# Designing a minibinder against a Listeria NUDIX hydrolase

The target is a NUDIX hydrolase from Listeria.

Target sequence: MREFSSDGEPISRNAPYGAVIVIFKKITGEILLLKRKKCTNNKWLWGPPYGSRKPFEDIDQCAIRELYEEVSVSPELVKVTEKEQWHLYVGFMEDNQLVNLSEEHDEFLWVSERALKEYIGNDIILFQLKLAIEYLGRKSNDNFG

Starting binder sequence: SIRAAIRRTARAIKSTNRDLHLTLAELEAEEEKGGGNVEELKRKVRRLERKLEKLMKYLRKLKKKLEAEEAAAAAQ

Backbone model:
């Protein structure tokens, strides 16, 4: 039947709708932010890599696929949180590893946790980033941070 | 080219979809706290839904046109 084409619809109408992927530099702990080309306010559209799930696509595979499509990297991803609407993943990159942006984004930056509010103007995105930071802090900082 | 237009349209769909689901999350939070922005957020949701449907329709047209052109070229 007509369901053989994965290109029929580029997004799922069913939850989870997408994956949020927070990438940290291993040594500095800096966070990867991407600036989207298409937004009503470019100054407020910085955020972590995000990928929309395709119809019937496994959400873990969505995270892997979208990260590669956006920045051409395939680090190991660990799922941190499952919300109805989105699943949250974290991954690490070597501090000197290059990022190659897709045409969906104008720029990328590596930013410290302290600087996030200079770029992130949406509370939902900030919440997602804080969850990722708390997960790593709890795991690596069980004894003391 | 038609392929370039397909790629641009698919990117716009993904961006619009992300905006829609962020706005839905904002709406849920605003409703829980009884905030004054509920109606504005509902209007934004409706606008994004309409935009998404329009983009999806356009993508379907582009894919159909590409299939027709490729079929014609293969018959050469």
């Amino acid at each position: 039947m007509r369901e053989f084409s994965s290109d029929g619809e580029p997004i799922s109408r069913n939850a989870p709708y997408g994956a949020v992927i927070v990438i940290f530099k291993k040594i500095t702990g800096e966070i990867l932010l991407l600036k989207r080309k298409k937004c009503t306010n470019n100054k407020w559209l910085w955020g972590p890599p995000y990928g929309s799930r395709k119809p019937f696509e496994d959400i873990d595979q969505c995270a892997i696929r979208e990260l590669y499509e956006e920045v051409s990297v395939s680090p190991e991803l660990v799922k941190v949180t499952e919300k109805e609407q989105w699943h949250l993943y974290v991954g690490f990159m070597e501090d000197n590893q290059l990022v190659n942006l897709s045409e969906e984004h104008d720029e990328f930056l590596w930013v410290s946790e302290r600087a996030l509010k200079e770029y992130i103007g949406n509370d939902i995105i900030l919440f997602q980033l804080k969850l990722a930071i708390e997960y790593l802090g709890r795991k690596s900082n069980d004894n003391f941070g | 080219s038609i392929r370039a237009a397909i790629r641009r349209t698919a990117r716009a769909i993904k961006s619009t979809n992300r905006d829609l689901h962020l706005t839905l999350a904002e709406l849920e939070a605003e409703e829980e706290k009884g905030g004054g922005n509920v109606e504005e957020l509902k209007r934004k949701v409706r606008r994004l839904e309409r935009k998404l449907e329009k983009l999806m329709k356009y993508l379907r047209k582009l894919k159909k046109k590409l299939e027709a052109e490729e079929a014609a070229a293969a018959a050469q």

Every structure and binding outcome described here comes from computation, and none has been measured.

## The binder helices and the target's Arg36 and Tyr50

The first candidate mutates the binder's arginine 18 to tyrosine, in helix 1, and leucine 59 to tyrosine, in helix 2. In terms of predicted binding, it is a large improvement over the starting design. Arg18 lies against the target's Tyr50 and hydrogen-bonds to the backbone of Pro48, but it also brings a positive charge close to the target's Arg36. Tyr18 keeps the Tyr50 contact without that charge, which plausibly relieves repulsion. Tyr59 rests on the target's Pro10, as the leucine does, and adds a backbone hydrogen bond to Gly8. Their separate contributions are unknown, and both carry forward in the running best.

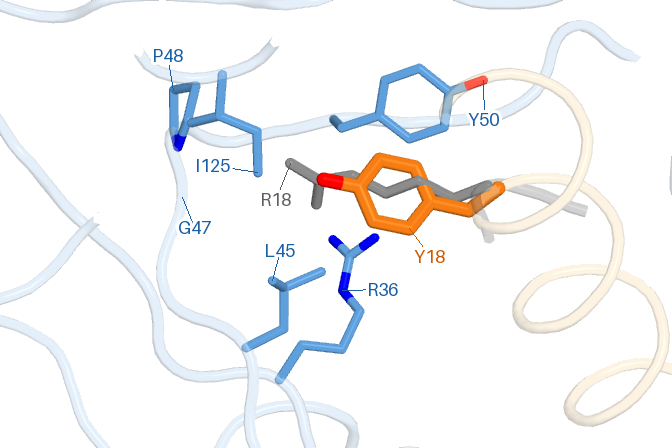
Arginine 18 to tyrosine near the target's Arg36, Pro48 and Tyr50, with the old side chain gray, the new one orange and target residues blue. These views use one predicted model apiece and draw its polar contacts as dashes; some don't hold up in repeat predictions, and the text doesn't count them.

Following the mutations serine 15 to histidine and alanine 29 to leucine, both in helix 1, the modelled complex shows impaired binding. His15 reaches the target's Arg36, where serine has no steady partner, while Leu29 only grazes the target's Ile124, as alanine does. Binder Lys14 gains salt bridges to the target's Glu66 and Glu70, and Tyr59 loses its hydrogen bond. These mixed changes do not clearly explain the decline.

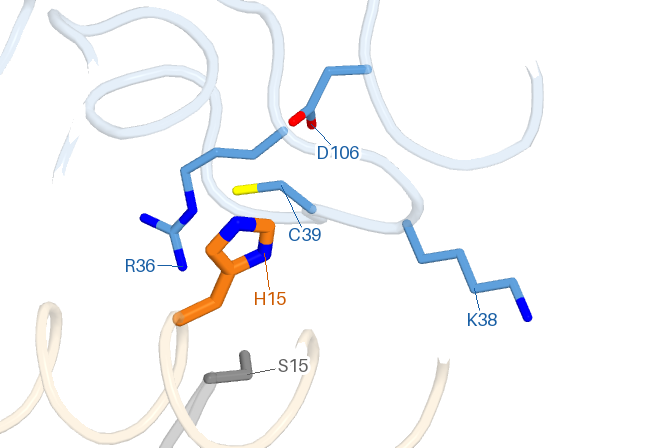
Serine 15 to histidine near the target's Arg36, Lys38 and Cys39.

Pairing serine 15 to histidine with histidine 21 to phenylalanine yields a binder predicted to grip the target much less firmly than the running best. His15 hydrogen-bonds to the target's Arg36 and Tyr50. One and a half turns along, Phe21 gives up the histidine's contacts with the target's Tyr17 and Gln85 and leans on Trp86, and the binder moves in its site. The larger, nonpolar ring may fit poorly here, though this pair cannot establish that.

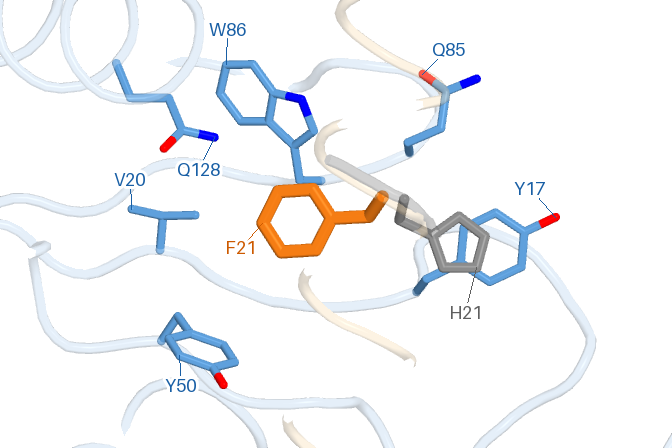
Histidine 21 to phenylalanine among the target's Tyr17, Gln85 and Trp86.

The combination of serine 15 to histidine and asparagine 17 to histidine is predicted to help binding. His15 lies against the target's Arg36 and hydrogen-bonds to Tyr50. His17 preserves the asparagine's contact with the target's Ile11 and its hydrogen bond to Ser52, while its ring also reaches Tyr17 and Trp86. Histidine seems suited to a spot that offers both a polar partner and aromatic neighbours. The binder settles into a new position, with its Lys14 against the target's Tyr50 and Gly51 and its Arg11 paired with Glu103. Both histidines join the tyrosines in the running best.

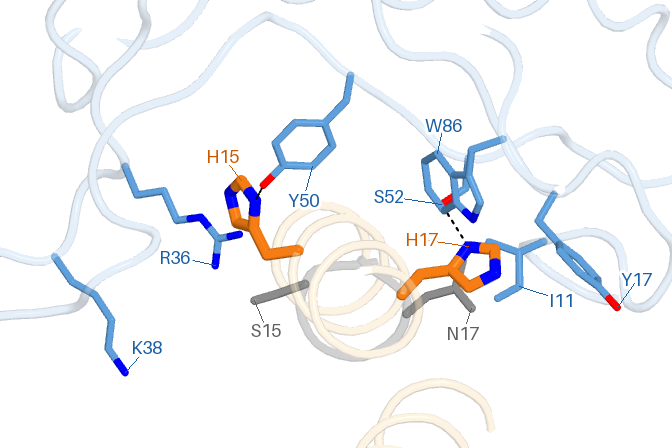
Asparagine 17 to histidine and serine 15 to histidine, with the target's Ile11, Tyr17, Arg36, Tyr50, Ser52 and Trp86.

The computed verdict on histidine 21 to phenylalanine with alanine 25 to glycine is greatly reduced binding. In the running best, His21 touches the target's Trp86 and hydrogen-bonds to Gln128. Phe21 spreads across the target's Tyr17, Gln85 and Trp86, while the binder's His17 and Tyr18 lose their hold on that tryptophan. The new ring may therefore gain contacts at its neighbours' expense. Gly25, lacking a methyl group, retains little contact with the target's Ile124.

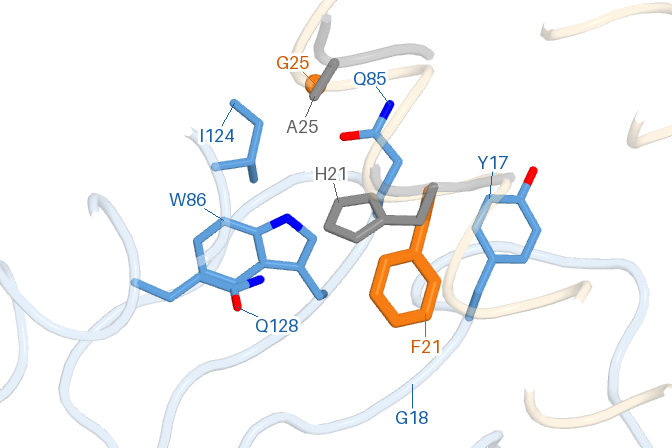
Histidine 21 to phenylalanine and alanine 25 to glycine, with the target's Tyr17, Gln85, Trp86 and Ile124.

## Polar side chains along the interface

Mutating glutamate 26 to tyrosine in helix 1 and lysine 44 to tyrosine in helix 2 is a step backward in predicted binding. Glu26 forms a salt bridge with the target's Lys43, hydrogen-bonds to Asn122 and touches Ile124. Tyr26 keeps only the isoleucine contact. The binder's Lys44 lies along the target's Trp44, which the replacement tyrosine merely brushes. Either loss could account for the result.

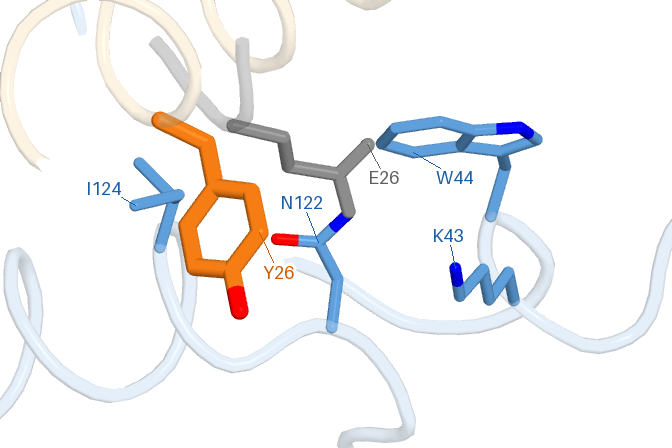
Glutamate 26 to tyrosine beside the target's Lys43, Asn122 and Ile124.

After lysine 14 to leucine and glutamate 53 to glutamine, the complex is expected to show severely impaired binding. Lys14 runs past the target's Tyr50 and Gly51 and pairs its charge with Glu66 and Glu70. The shorter, uncharged leucine does neither, and the binder changes position, losing the hydrogen bond from its His15 to the target's Tyr50. Position 53, in helix 2, has no lasting target contact in either form, so the lysine's removal is the likelier cause.

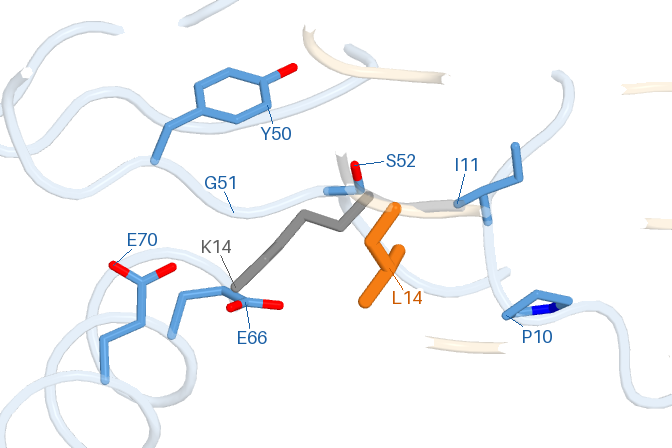
Lysine 14 to leucine near the target's Tyr50, Gly51, Glu66 and Glu70.

Returning histidine 17 to asparagine while mutating glutamate 26 to valine gives a binder whose modelled grip is far weaker. Asn17 still meets the target's Ile11 and Ser52 but no longer reaches Tyr17 or Trp86. Val26 touches the target's Ile124 and offers nothing to Lys43 or Asn122. Aromatic contact and polar pairing disappear together, so the cost cannot be divided between them.

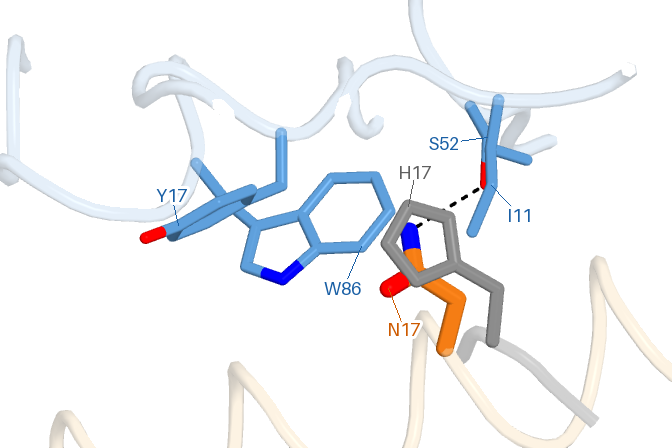
Histidine 17 to asparagine among the target's Ile11, Tyr17, Ser52 and Trp86.

Two helix 2 mutations, glutamate 53 to arginine and tyrosine 59 to arginine, are together roughly neutral for predicted binding. Position 53 again finds no steady partner. Arg59 lies against the target's Pro10, as tyrosine does, and hydrogen-bonds to the Gly8 backbone, so a ring appears unnecessary there. The running best keeps Glu53 and Tyr59.

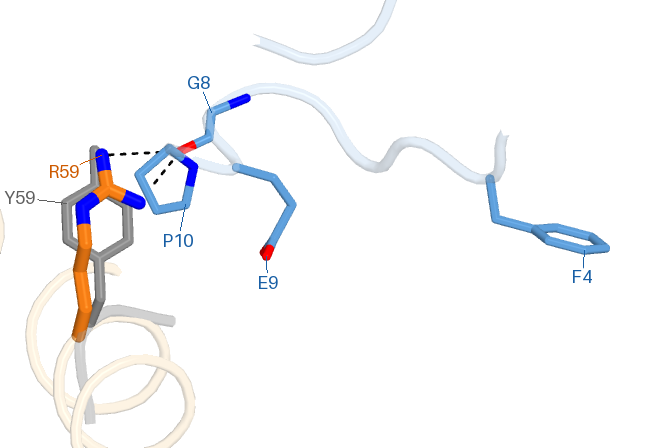
Tyrosine 59 to arginine beside the target's Gly8, Glu9 and Pro10.

## The Trp86 face and the charged rim

For histidine 21 to lysine with leucine 22 to valine, the predicted verdict is essentially unchanged binding. Lys21 stays against the target's Trp86 without the hydrogen bond to Gln128. Val22 keeps the leucine's contacts with the target's Ile124 and Ile125 but falls short of Trp44. Neither lost interaction seems essential, and a flexible lysine may fit where a rigid phenyl ring does not. Neither mutation is retained.

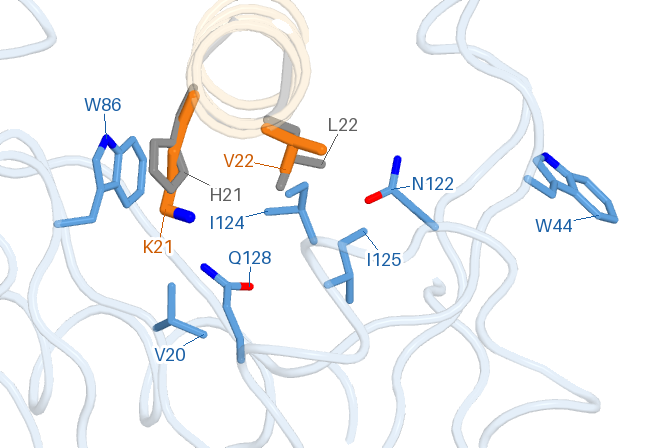
Leucine 22 to valine and histidine 21 to lysine, with the target's Trp44, Trp86, Ile124, Ile125 and Gln128.

The candidate carrying histidine 21 to phenylalanine and arginine 60 to valine falls far behind the running best in computed binding. Phe21 turns from the target's Trp86 toward Tyr17 and Tyr50, and binder His15 loses its hydrogen bond to the latter. In helix 2, Val60 gives up a salt bridge with the target's Glu9, although it also removes a like charge near Arg13. Phe21 has now accompanied a large loss with several different partners, which makes it the main suspect.

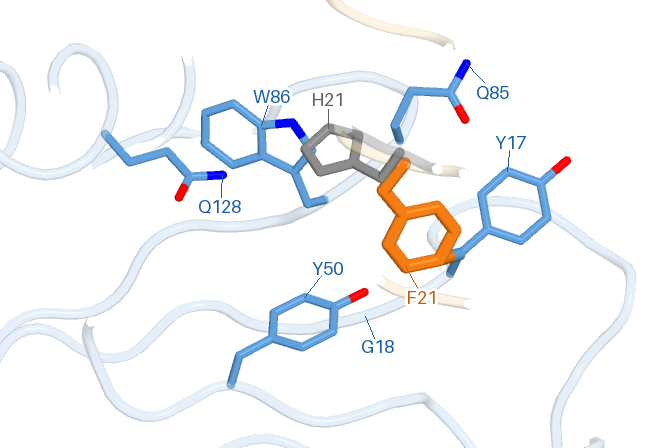
Histidine 21 to phenylalanine near the target's Tyr17, Tyr50 and Trp86.

With arginine 11 to proline and arginine 60 to glutamate, the modelled complex shows about the same binding. Pro11 touches the target's Glu104 in place of the arginine's salt bridge with Glu103, and Glu60 makes no stable contact. These rim salt bridges apparently contribute little, perhaps because water competes for them and, at position 60, the target's Arg13 offsets the attraction. Both arginines stay in the running best.

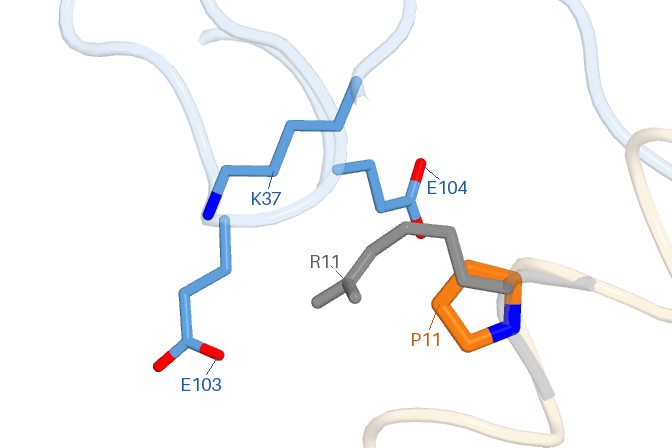
Arginine 11 to proline near the target's Lys37, Glu103 and Glu104.

## The aromatic and hydrophobic patches

Mutating lysine 14 to tyrosine and leucine 22 to tryptophan yields a binder predicted to hold the target far less firmly. No reliable binding arrangement emerges, so the new contacts cannot be described. Tyrosine removes the charge that faces the target's Glu66 and Glu70, and tryptophan may be too large for the space among its Trp44, Ile124 and Ile125.

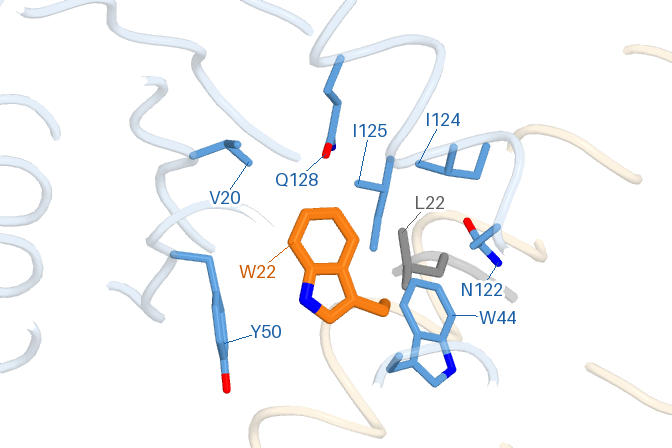
Leucine 22 to tryptophan with the target's Trp44, Ile124 and Ile125.

Histidine 21 to tyrosine together with methionine 56 to asparagine is expected to hurt binding badly. Tyr21 keeps the contacts with the target's Trp86 and Gln128 and adds Val20 and Tyr50, yet the binder is displaced and its Lys14 leaves the target's Tyr50 and Gly51. Preserving the hydrogen bond is evidently not enough in this pair. In helix 2, the short, polar Asn56 also loses most of methionine's nonpolar contact with the target's Pro10 and Ile11.

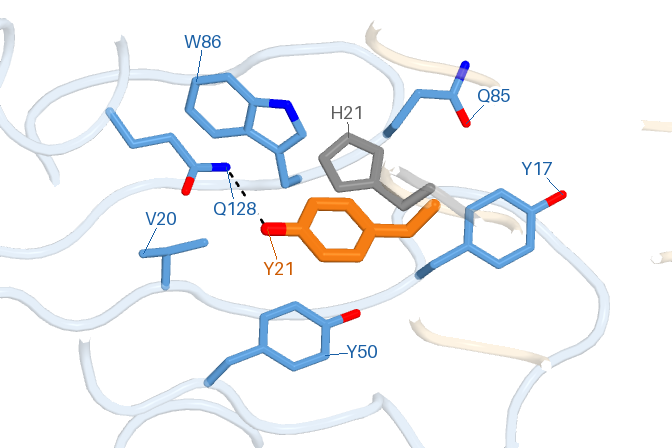
Histidine 21 to tyrosine among the target's Val20, Tyr50, Trp86 and Gln128.

The prediction for tyrosine 18 to tryptophan with histidine 21 to aspartate is sharply reduced binding. In the running best, Tyr18 sits among the target's Val20, Tyr50 and Trp86 and hydrogen-bonds to Gln128. The candidate cannot be placed with confidence. A bulkier ring at 18 or a negative charge beside the target's Trp86 could be responsible, but there are no dependable contacts to decide between them.

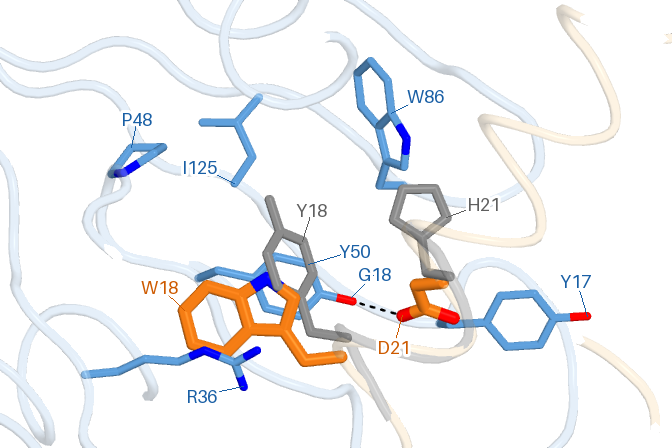
Tyrosine 18 to tryptophan and histidine 21 to aspartate, with the target's Tyr17, Tyr50 and Trp86.

In predicted binding, leucine 22 to phenylalanine with arginine 60 to glutamine is a major step down from the running best. Here too the binder's placement is uncertain. Since position 60 has already lost its salt bridge in a neutral candidate, suspicion falls on Phe22. The patch formed by the target's Trp44, Ile124 and Ile125 seems to accept aliphatic side chains more readily than rings.

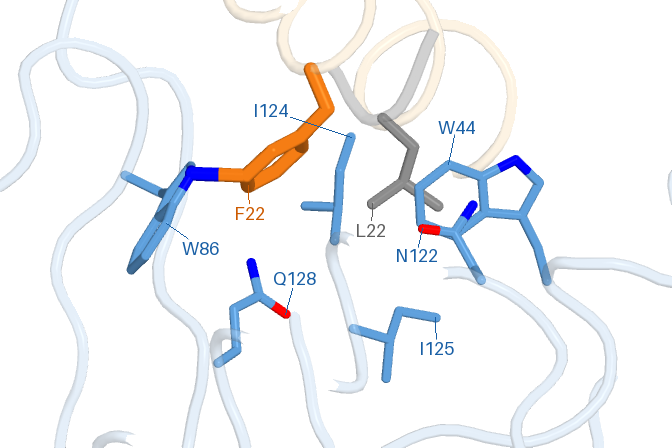
Leucine 22 to phenylalanine with the target's Trp44, Ile124 and Ile125.

## From the flanks to the centre of helix 1

Following alanine 25 to glycine and glutamate 67 to alanine, computed binding is about unchanged. Gly25 again loses most of its contact with the target's Ile124, while position 67 in helix 2 has no steady partner before or after. This suggests that Phe21 drives the earlier loss in which Gly25 takes part. The running best is unaltered.

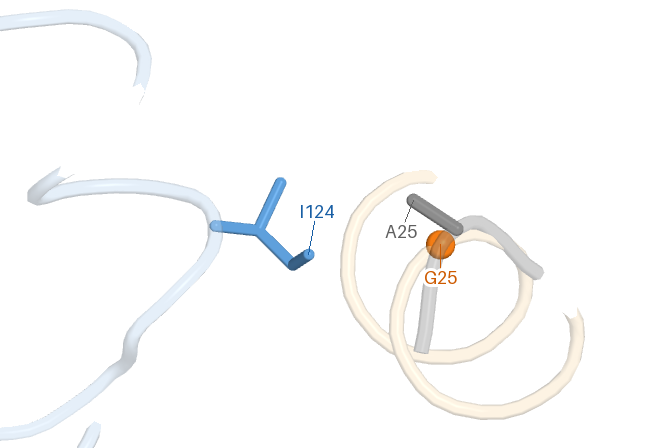
Alanine 25 to glycine beside the target's Ile124.

Arginine 11 to alanine with lysine 64 to phenylalanine gives a binder expected to grip about as firmly as the running best. Ala11 touches the target's Glu104, and the binder's Arg7, one turn away, takes over the salt bridge to Glu103, which may compensate. Position 64 in helix 2 makes no lasting contact either way. These mutations are not carried forward.

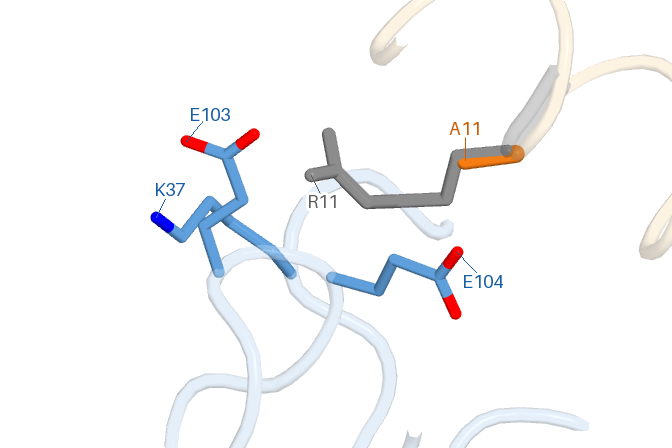
Arginine 11 to alanine near the target's Lys37, Glu103 and Glu104.

Combining lysine 14 to alanine with tyrosine 18 to phenylalanine is predicted to hurt binding severely, and no trustworthy arrangement is found. Alanine has neither the reach nor the charge to engage the target's Glu66 and Glu70, and phenylalanine lacks the hydroxyl available to bond with its Gln128. Every replacement of Lys14 accompanies a large loss, so the value of that hydroxyl remains unresolved.

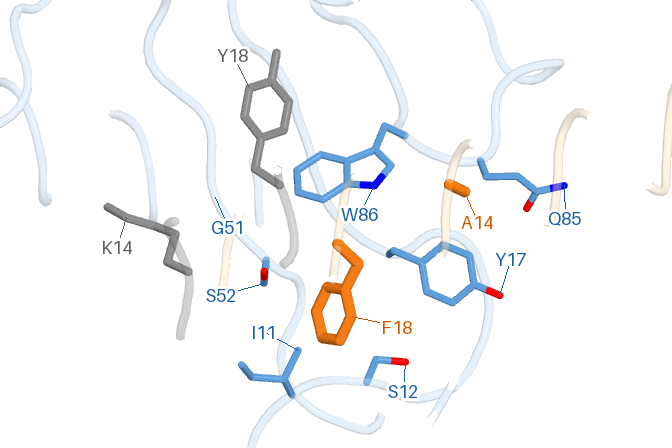
Tyrosine 18 to phenylalanine and lysine 14 to alanine, with the target's Tyr17, Gly51, Ser52 and Trp86.

## The assembled interface

The best design overall is the fourth candidate, carrying serine 15 to histidine, asparagine 17 to histidine, arginine 18 to tyrosine and leucine 59 to tyrosine. Its interface is modelled confidently, and its predicted binding is far better than that of the starting design.

Final binder sequence: SIRAAIRRTARAIKHTHYDLHLTLAELEAEEEKGGGNVEELKRKVRRLERKLEKLMKYYRKLKKKLEAEEAAAAAQ

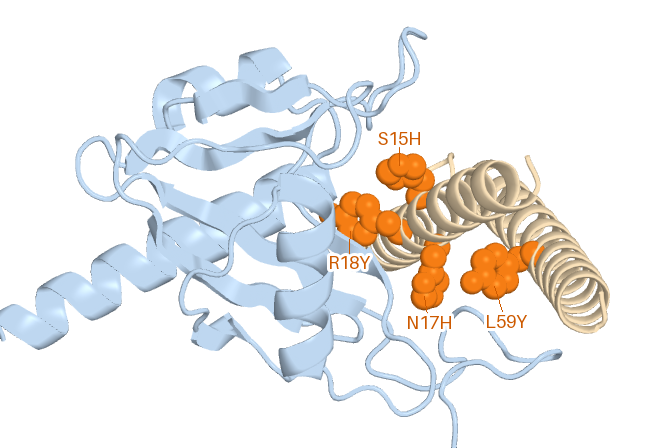
The whole final complex, with the target pale blue, the binder pale orange and the side chains that differ from the start as orange spheres.

## What the target wants from a binder

Because the mutations come in pairs, preferences at single positions are inferences. The predictions favor an interface centred on helix 1. Binder position 14 suits a long, positive side chain that reaches the target's Glu66 and Glu70. Position 18 suits an uncharged tyrosine among the target's Val20, Tyr50 and Trp86. Histidine at 17 joins the target's Ser52 to its aromatic neighbours, and histidine at 15, favored only alongside it, engages the target's Arg36 and Tyr50.

Further along the binder, the predictions favor histidine or lysine at 21, leucine or valine at 22, and glutamate at 26 facing the target's Lys43 and Asn122. On helix 2, methionine at 56 and tyrosine or arginine at 59 cover the target's Pro10. Binder positions 11, 25, 53, 60, 64 and 67 appear more forgiving.

The predictions argue against removing the binder's charge at 14 or 26, placing arginine at 18 beside the target's Arg36, and putting phenylalanine or tyrosine at 21 or a large aromatic ring at 22.